User: The target is structural protein P5 from Porphyromonas: MTQPRGLRNNNPLNIRRTQSKWLGEVDSLKGQRDTAFCQFSSLVYGYRAAGKLLQTYQKKYKLYVLSQIIGRWAPPSENNTRAYADRVATQMTQELGEPISVASLLDVCKDKETLCALLVSMHLVENGQFPSALELNAINQAVAMLCRG

The starting antibody Fv is: VH: EVQLVQSGAEVKKPGASVKVSCKASGYSLLQSFIHWVRQAPGQGLEWIGGITVRRDKPKYRQKFQGRVTMTADTSTSTVYMELSSLRSEDTAVYYCARQNLVMSPDRLTYFLDVWGQGTLVTVSS VL: DVQVTQSPSSLSASVGDRVTITCRSSQSIDYSDGNSPYSWYLHKPGKAPQLLIYEITNRASGVPDRFSGSGSGTDFTLTISSLQPEDFATYYCMQLRMMTLTFGQGTKVEIK

Predicted complex (target, then binder):
Amino acid sequence: MTQPRGLRNNNPLNIRRTQSKWLGEVDSLKGQRDTAFCQFSSLVYGYRAAGKLLQTYQKKYKLYVLSQIIGRWAPPSENNTRAYADRVATQMTQELGEPISVASLLDVCKDKETLCALLVSMHLVENGQFPSALELNAINQAVAMLCRG
Amino acid sequence: EVQLVQSGAEVKKPGASVKVSCKASGYSLLQSFIHWVRQAPGQGLEWIGGITVRRDKPKYRQKFQGRVTMTADTSTSTVYMELSSLRSEDTAVYYCARQNLVMSPDRLTYFLDVWGQGTLVTVSS
Amino acid sequence: DVQVTQSPSSLSASVGDRVTITCRSSQSIDYSDGNSPYSWYLHKPGKAPQLLIYEITNRASGVPDRFSGSGSGTDFTLTISSLQPEDFATYYCMQLRMMTLTFGQGTKVEIK
Repeated sequence: MTQPRGLRNNNPLNIRRTQSKWLGEVDSLKGQRDTAFCQFSSLVYGYRAAGKLLQTYQKKYKLYVLSQIIGRWAPPSENNTRAYADRVATQMTQELGEPISVASLLDVCKDKETLCALLVSMHLVENGQFPSALELNAINQAVAMLCRG
Repeated sequence: EVQLVQSGAEVKKPGASVKVSCKASGYSLLQSFIHWVRQAPGQGLEWIGGITVRRDKPKYRQKFQGRVTMTADTSTSTVYMELSSLRSEDTAVYYCARQNLVMSPDRLTYFLDVWGQGTLVTVSS
Repeated sequence: DVQVTQSPSSLSASVGDRVTITCRSSQSIDYSDGNSPYSWYLHKPGKAPQLLIYEITNRASGVPDRFSGSGSGTDFTLTISSLQPEDFATYYCMQLRMMTLTFGQGTKVEIK
């Protein structure tokens, strides 16, 4: 049985390769190179890169609103962005135990529970399946790396 | 095979407490949202509350707030529901159930796919 | 809390009959607010409830073709096209809203 592409790449949120390399990014995994999408040496680095990029959206582009965050992550030219954002809002409501809508304001830089919930929910949408226990632990580790101090 | 196995039947006096266990196997409890639902004699299904196991964060129906506590022990793969200040109307079969989800093209849908066998709690003087 | 009204509360039918059960919620579903479509459950005395239908129309694994679901907005139905002896049970709809579960009051399907 074949894992989803993002999980095979340790890149569960499917970040595309650029000229710059992320911490933990590798050229190939197990002799297999994905020329379009990043590959990471571990899941922790893959989630860290995704979390860092989401934090960059807030810090650099002032994107606080869930629909705006998803609009940049999964633009309409490549995605059903509305369905993506709705699914993320739905799952984040479950994760946080409070209502989250596409209009909700998120603080992914200071609120590590919100960043965790966002990564879990985006993982579900990107991979078509809820994170495994190992993947949940990797998300927690990645968020810890990003939210020190 | 995914299973939820509950503790055995209990007989209690009014004013006492009861703690029902629900042991999960065949999947990781860390992925679980577990709900508790009861049925009193001649009545329908009534939701009591649920717990997001990995966050150790319960949510209770308002009717039970203050009398119910839900906890999880991931080392034993077990979720607990404790109901205090028991009354005769608390006589019921208590079920635990796992919340699952499916993703369709335009939404997420949640449902209860695996149920425990039920635990009869009888409250009598 | 959202109220879910299920009708009828009971019915008598014969093997082979077509049976329709309806649920109506007091509030429409806004899926963008993290709410979920309805699901249907079968419950027999002495047994655990069993999932029949999720996402309004989708049959759970192993559920026969005679069970179907439909509906939108606040109103949705469960239909049993040709009632079988094993279908005499109580049926419940359920909605998840804002982390809370609400069951309809149930419909008892009895043999005539």

Where does it sit?

Expert: On a mostly helical surface that includes the stretch from Arg87 to Pro99, acidic Glu113, and nonpolar Leu124, Phe130 and Leu136. Target residues have no prefix, while H: and L: mark the antibody's heavy and light chains, each numbered sequentially. All structures here are predicted, and every binding verdict is computed from them rather than measured. Each variant is compared with the incumbent, the best design so far.

User: Does H:Arg54 to Tyr improve binding?

Expert: Yes, predicted binding improves, and this variant becomes the incumbent. In CDR-H2, the arginine forms a salt bridge with Glu95 and lies against Phe130 and Leu136. Tyrosine keeps the Leu136 contact. A broad, uncharged ring may suit this partly nonpolar patch well enough to outweigh the lost charge pair.

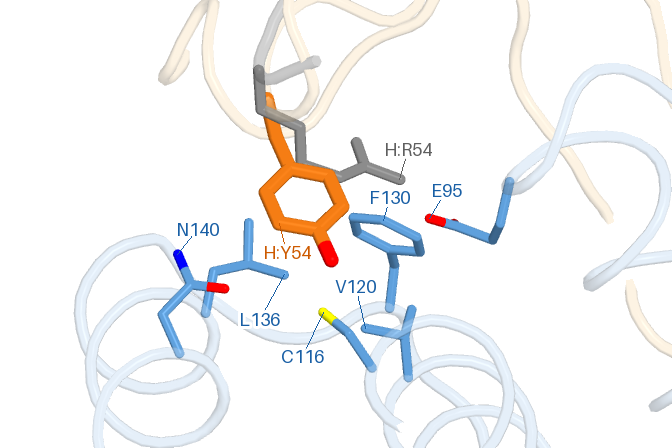
H:Arg54 to Tyr near Glu95, Phe130 and Leu136, with the old side chain gray, the new one orange and target residues blue. Here and below, any dashes link polar atoms that lie close in one sampled model; the text counts only contacts that most of the models share.

User: If H:Ser104 were changed to Gly, would binding suffer?

Expert: No, it is predicted to hold steady, so the incumbent stays. This CDR-H3 residue hydrogen-bonds to Arg87 through its backbone, which glycine does too.

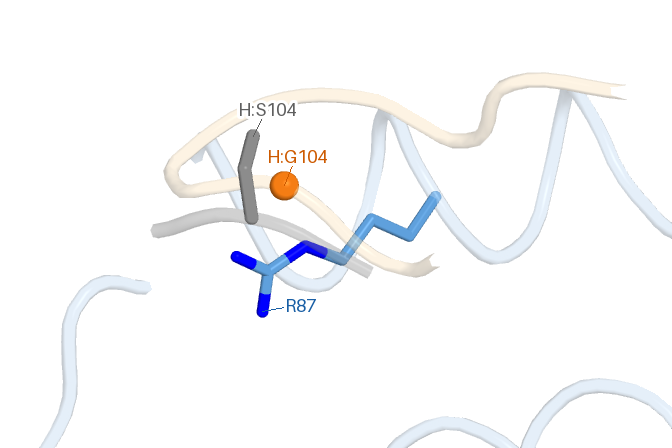
H:Ser104 to Gly beside Arg87.

User: Give me a call on H:Leu108 to Glu: keep, cut, or indifferent?

Expert: Cut; predicted binding is far worse. This CDR-H3 leucine rests against Thr90, Gln91 and Leu124. The variant cannot be placed reliably, so its contacts are unknown, but burying a charge beside Leu124 is plausibly costly.

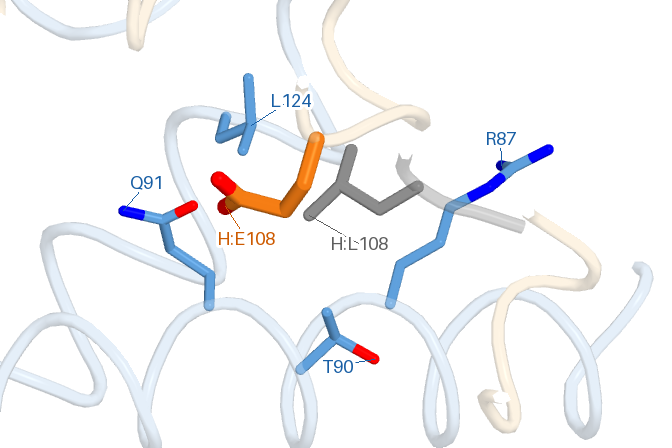
H:Leu108 to Glu, overlaid on the incumbent's pose, with Arg87, Thr90, Gln91 and Leu124.

User: Could H:Arg55 to Leu weaken the interaction?

Expert: Unlikely; it is expected to strengthen it, and the substitution is carried forward. The CDR-H2 arginine forms salt bridges with Glu95 and Glu113 and a hydrogen bond to the Glu95 backbone. Leucine simply leans on both glutamates, while H:Thr52 takes up a bond to that backbone and H:Lys57 meets Glu113. A compact side chain may let its neighbors settle better.

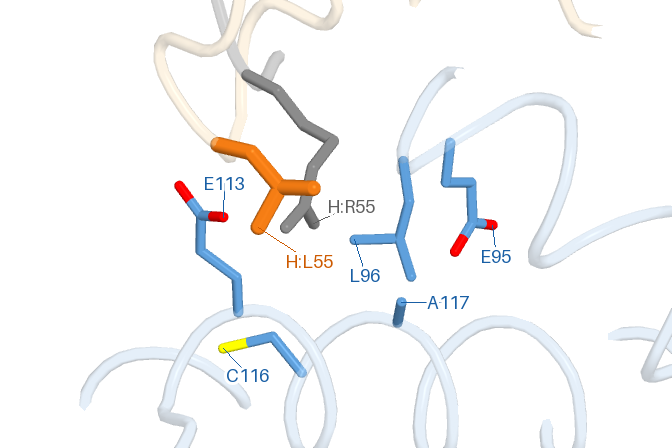
H:Arg55 to Leu near Glu95 and Glu113.

User: Does H:Tyr110 to Leu confer improved recognition?

Expert: No, modelled recognition worsens sharply. The tyrosine lies against Thr90 and Gln94 and hydrogen-bonds to Gln91, whereas leucine only grazes Gln94. H:Ser104, H:Pro105 and H:Leu108 also lose contacts with Arg87, suggesting that the ring supports the wider CDR-H3 loop.

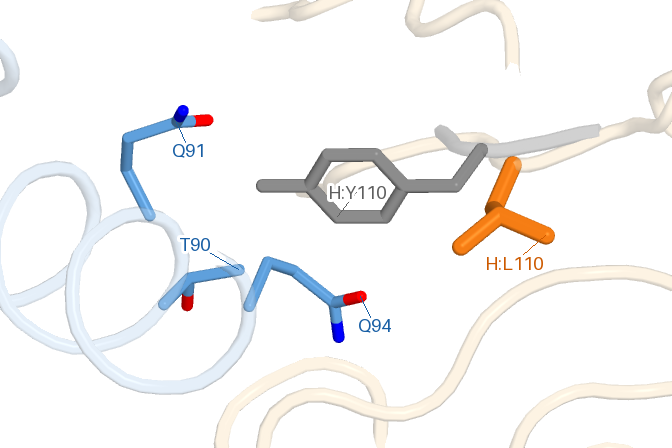
H:Tyr110 to Leu with Thr90, Gln91 and Gln94.

User: Does H:Tyr54 to Val improve binding?

Expert: No, it makes predicted binding worse. In the current incumbent, the tyrosine hydrogen-bonds to Glu95 and touches Val120 and Leu136. Valine retains only Leu136, probably being too short to span the patch. H:Leu55 gains Cys116, but H:Leu30 loses Ala133 and H:Lys57 no longer rests on Glu113.

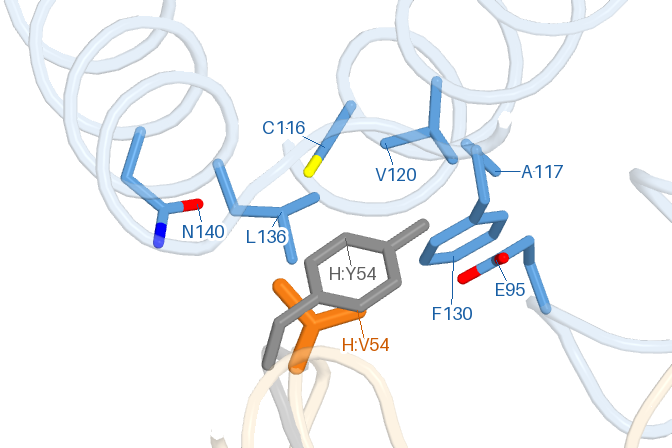
H:Tyr54 to Val near Glu95, Val120 and Leu136.

User: If H:Leu55 became Tyr, would binding suffer?

Expert: Yes, it is predicted to suffer badly. Tyrosine trades Glu113 for Cys116 and Ala117, bonding to the latter's backbone, and H:Tyr54 gains hydrogen bonds to Asn140 and the Leu136 backbone. However, H:Thr52 and H:Tyr54 both lose their bonds to Glu95. The extra bulk seems to shift the loop into a poorer fit despite the new contacts.

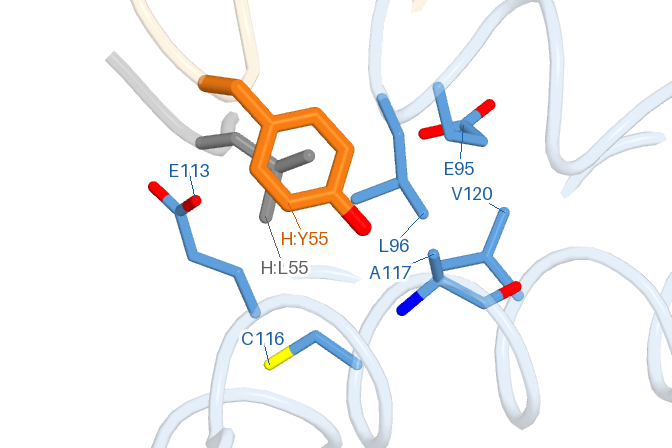
H:Leu55 to Tyr with Glu95, Glu113, Cys116 and Ala117.

User: Keep, cut, or indifferent on H:Leu108 to Tyr?

Expert: Cut; computed binding worsens. Leucine here touches Arg87, Thr90, Gln91 and Leu124, while tyrosine keeps only Gln91. H:Met103 and H:Ser104 lose contacts with Arg87, and gains elsewhere, including a bond from L:Ser32 to the Asp86 backbone, apparently fail to compensate. The ring may be too large for this spot.

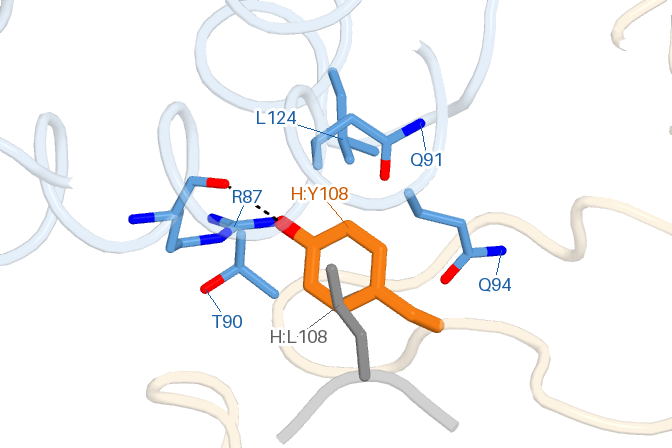
H:Leu108 to Tyr, with the old binder overlaid on the new pose, near Arg87, Thr90, Gln91 and Leu124.

User: Could H:Leu30 to Pro weaken the interaction?

Expert: Yes, the prediction is that it does. This CDR-H1 leucine covers Ala133 and Leu136, but proline just brushes Leu136. Lost nonpolar contact is a likely cause, and proline may also constrain the backbone.

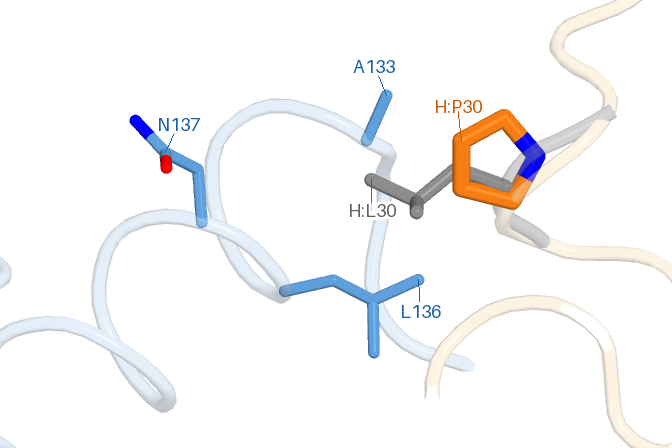
H:Leu30 to Pro beside Ala133, Leu136 and Asn137.

User: Does H:Leu30 to Asp give better recognition?

Expert: No, predicted recognition worsens. Aspartate also loses Ala133 and hardly reaches Leu136, and a short, charged group is probably a poor partner for either. Elsewhere, L:Met99 gains a backbone hydrogen bond to Gln94, while H:Leu108 loses Arg87.

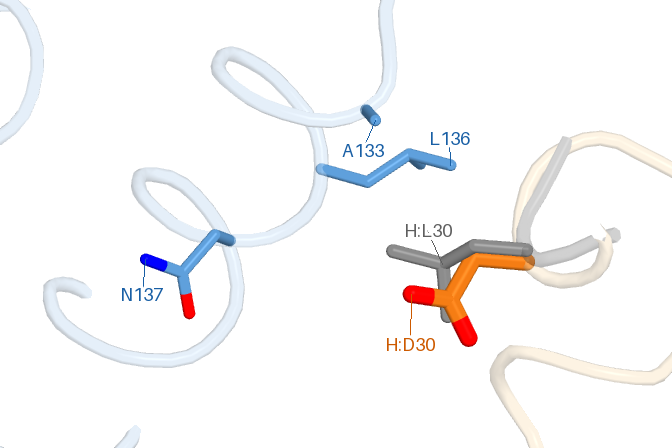
H:Leu30 to Asp beside Ala133, Leu136 and Asn137.

User: Does H:Phe33 to Ile, together with L:Pro37 to Phe, improve binding?

Expert: Yes, modelled binding improves, and both join the incumbent. In CDR-H1, H:Phe33 has no stable target contact, and isoleucine only skims Gln94 and Glu95. The CDR-L1 position has none before or after. H:Tyr54 gains Cys116 and a backbone bond to Asn140, and H:Leu101 reaches Glu95, while H:Gln31 loses Ser132 and H:Met103 loses Arg87 and Leu124. The benefit may come indirectly through loop shape, and neither substitution can be credited alone.

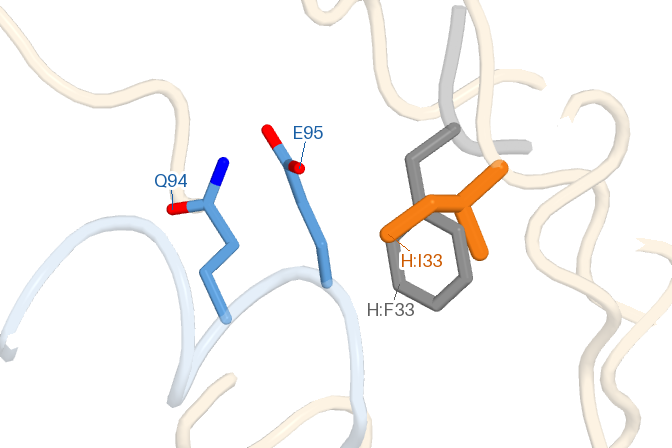
H:Phe33 to Ile near Gln94 and Glu95.

User: If H:Leu55 went back to Arg, would binding suffer?

Expert: Yes, a large loss is predicted. Leucine now sits against Glu113 and Cys116; arginine instead touches Leu96 and bonds to the Glu95 backbone. H:Thr52 and H:Leu101 stop resting on Glu95, and H:Lys57 on Leu96. The long side chain appears to make its contacts at its neighbors' expense.

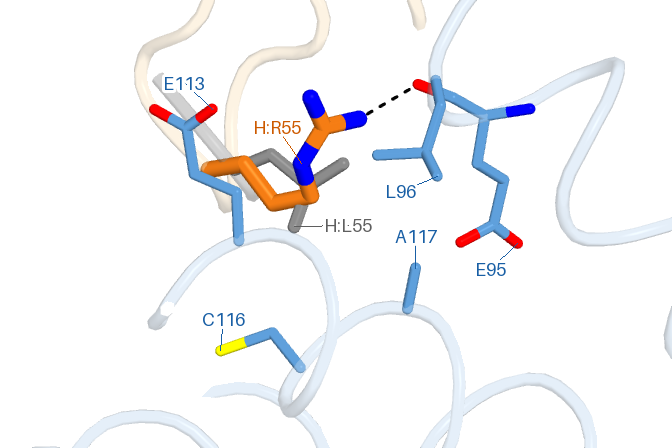
H:Leu55 to Arg with Glu95, Leu96, Glu113 and Cys116.

User: Your call on H:Leu30 to Tyr: keep, cut, or indifferent?

Expert: Cut; predicted binding worsens. Leucine touches Ala133 in this incumbent, and tyrosine adds Leu136, although H:Tyr54 loses Cys116. These contacts do not clearly explain the decline.

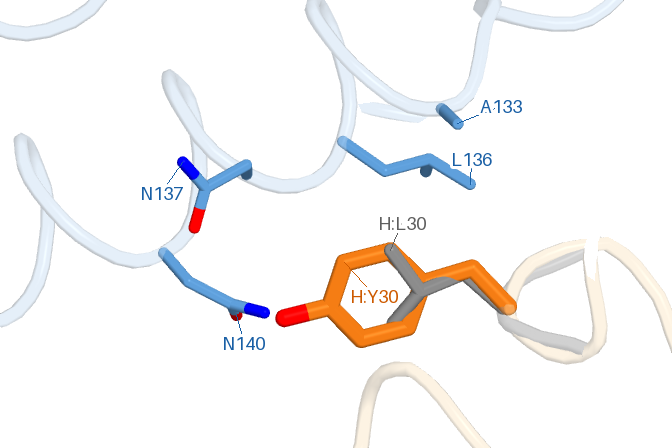
H:Leu30 to Tyr near Ala133 and Leu136.

User: Could H:Tyr110 to Val weaken the interaction?

Expert: Yes, it is expected to weaken it greatly. Tyrosine now touches Thr90 and Gln94 only lightly, and valine grazes Gln94, so direct contact explains little. H:Leu101 loses Glu95 and H:Leu108 loses Arg87, although H:Gln31 and H:Met103 gain contacts. Again, the ring may brace CDR-H3.

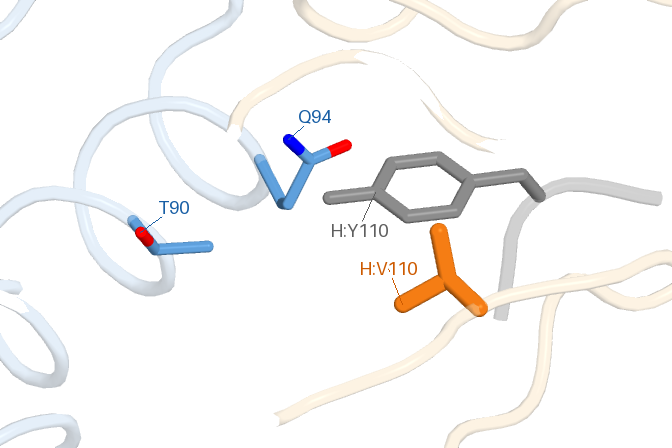
H:Tyr110 to Val beside Thr90 and Gln94.

User: Which design ranks highest overall?

Expert: The one combining H:Arg54 to Tyr, H:Arg55 to Leu, H:Phe33 to Ile and L:Pro37 to Phe. Its predicted binding is far better than the starting design's, and its interface is modelled with confidence.

Its sequence is: VH: EVQLVQSGAEVKKPGASVKVSCKASGYSLLQSIIHWVRQAPGQGLEWIGGITVYLDKPKYRQKFQGRVTMTADTSTSTVYMELSSLRSEDTAVYYCARQNLVMSPDRLTYFLDVWGQGTLVTVSS VL: DVQVTQSPSSLSASVGDRVTITCRSSQSIDYSDGNSFYSWYLHKPGKAPQLLIYEITNRASGVPDRFSGSGSGTDFTLTISSLQPEDFATYYCMQLRMMTLTFGQGTKVEIK

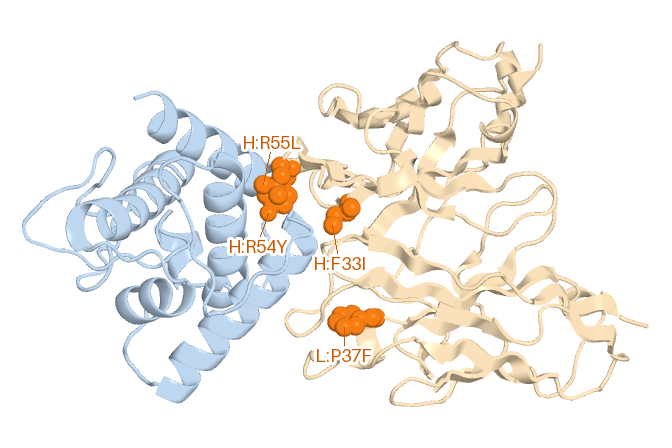
The whole final complex, with the target pale blue, the binder pale orange and side chains that differ from the start as orange spheres.

User: What does this target want from a binder?

Expert: In CDR-H2, the predictions favor aromatic H:Tyr54, spanning Glu95, Val120 and Leu136, beside medium-sized, nonpolar H:Leu55 against Glu113 and Cys116. Around them, H:Thr52 bonds to the Glu95 backbone and H:Lys57 pairs with Glu98 and Glu113. They also favor aliphatic H:Leu30 on Ala133 and H:Leu108 on Arg87, Thr90 and Gln91, with the ring of H:Tyr110 as a likely loop support. L:Met98 and L:Met99 cover the loop around Gly97 and Pro99, and H:Ile33 and L:Phe37 are supported only as a pair.

They disfavor arginine or valine in place of H:Tyr54, and proline, aspartate or tyrosine in place of H:Leu30. Tyrosine is also a poor replacement for H:Leu108. The largest predicted losses come from replacing H:Leu55 with arginine or tyrosine, H:Leu108 with glutamate, or H:Tyr110 with a smaller aliphatic side chain.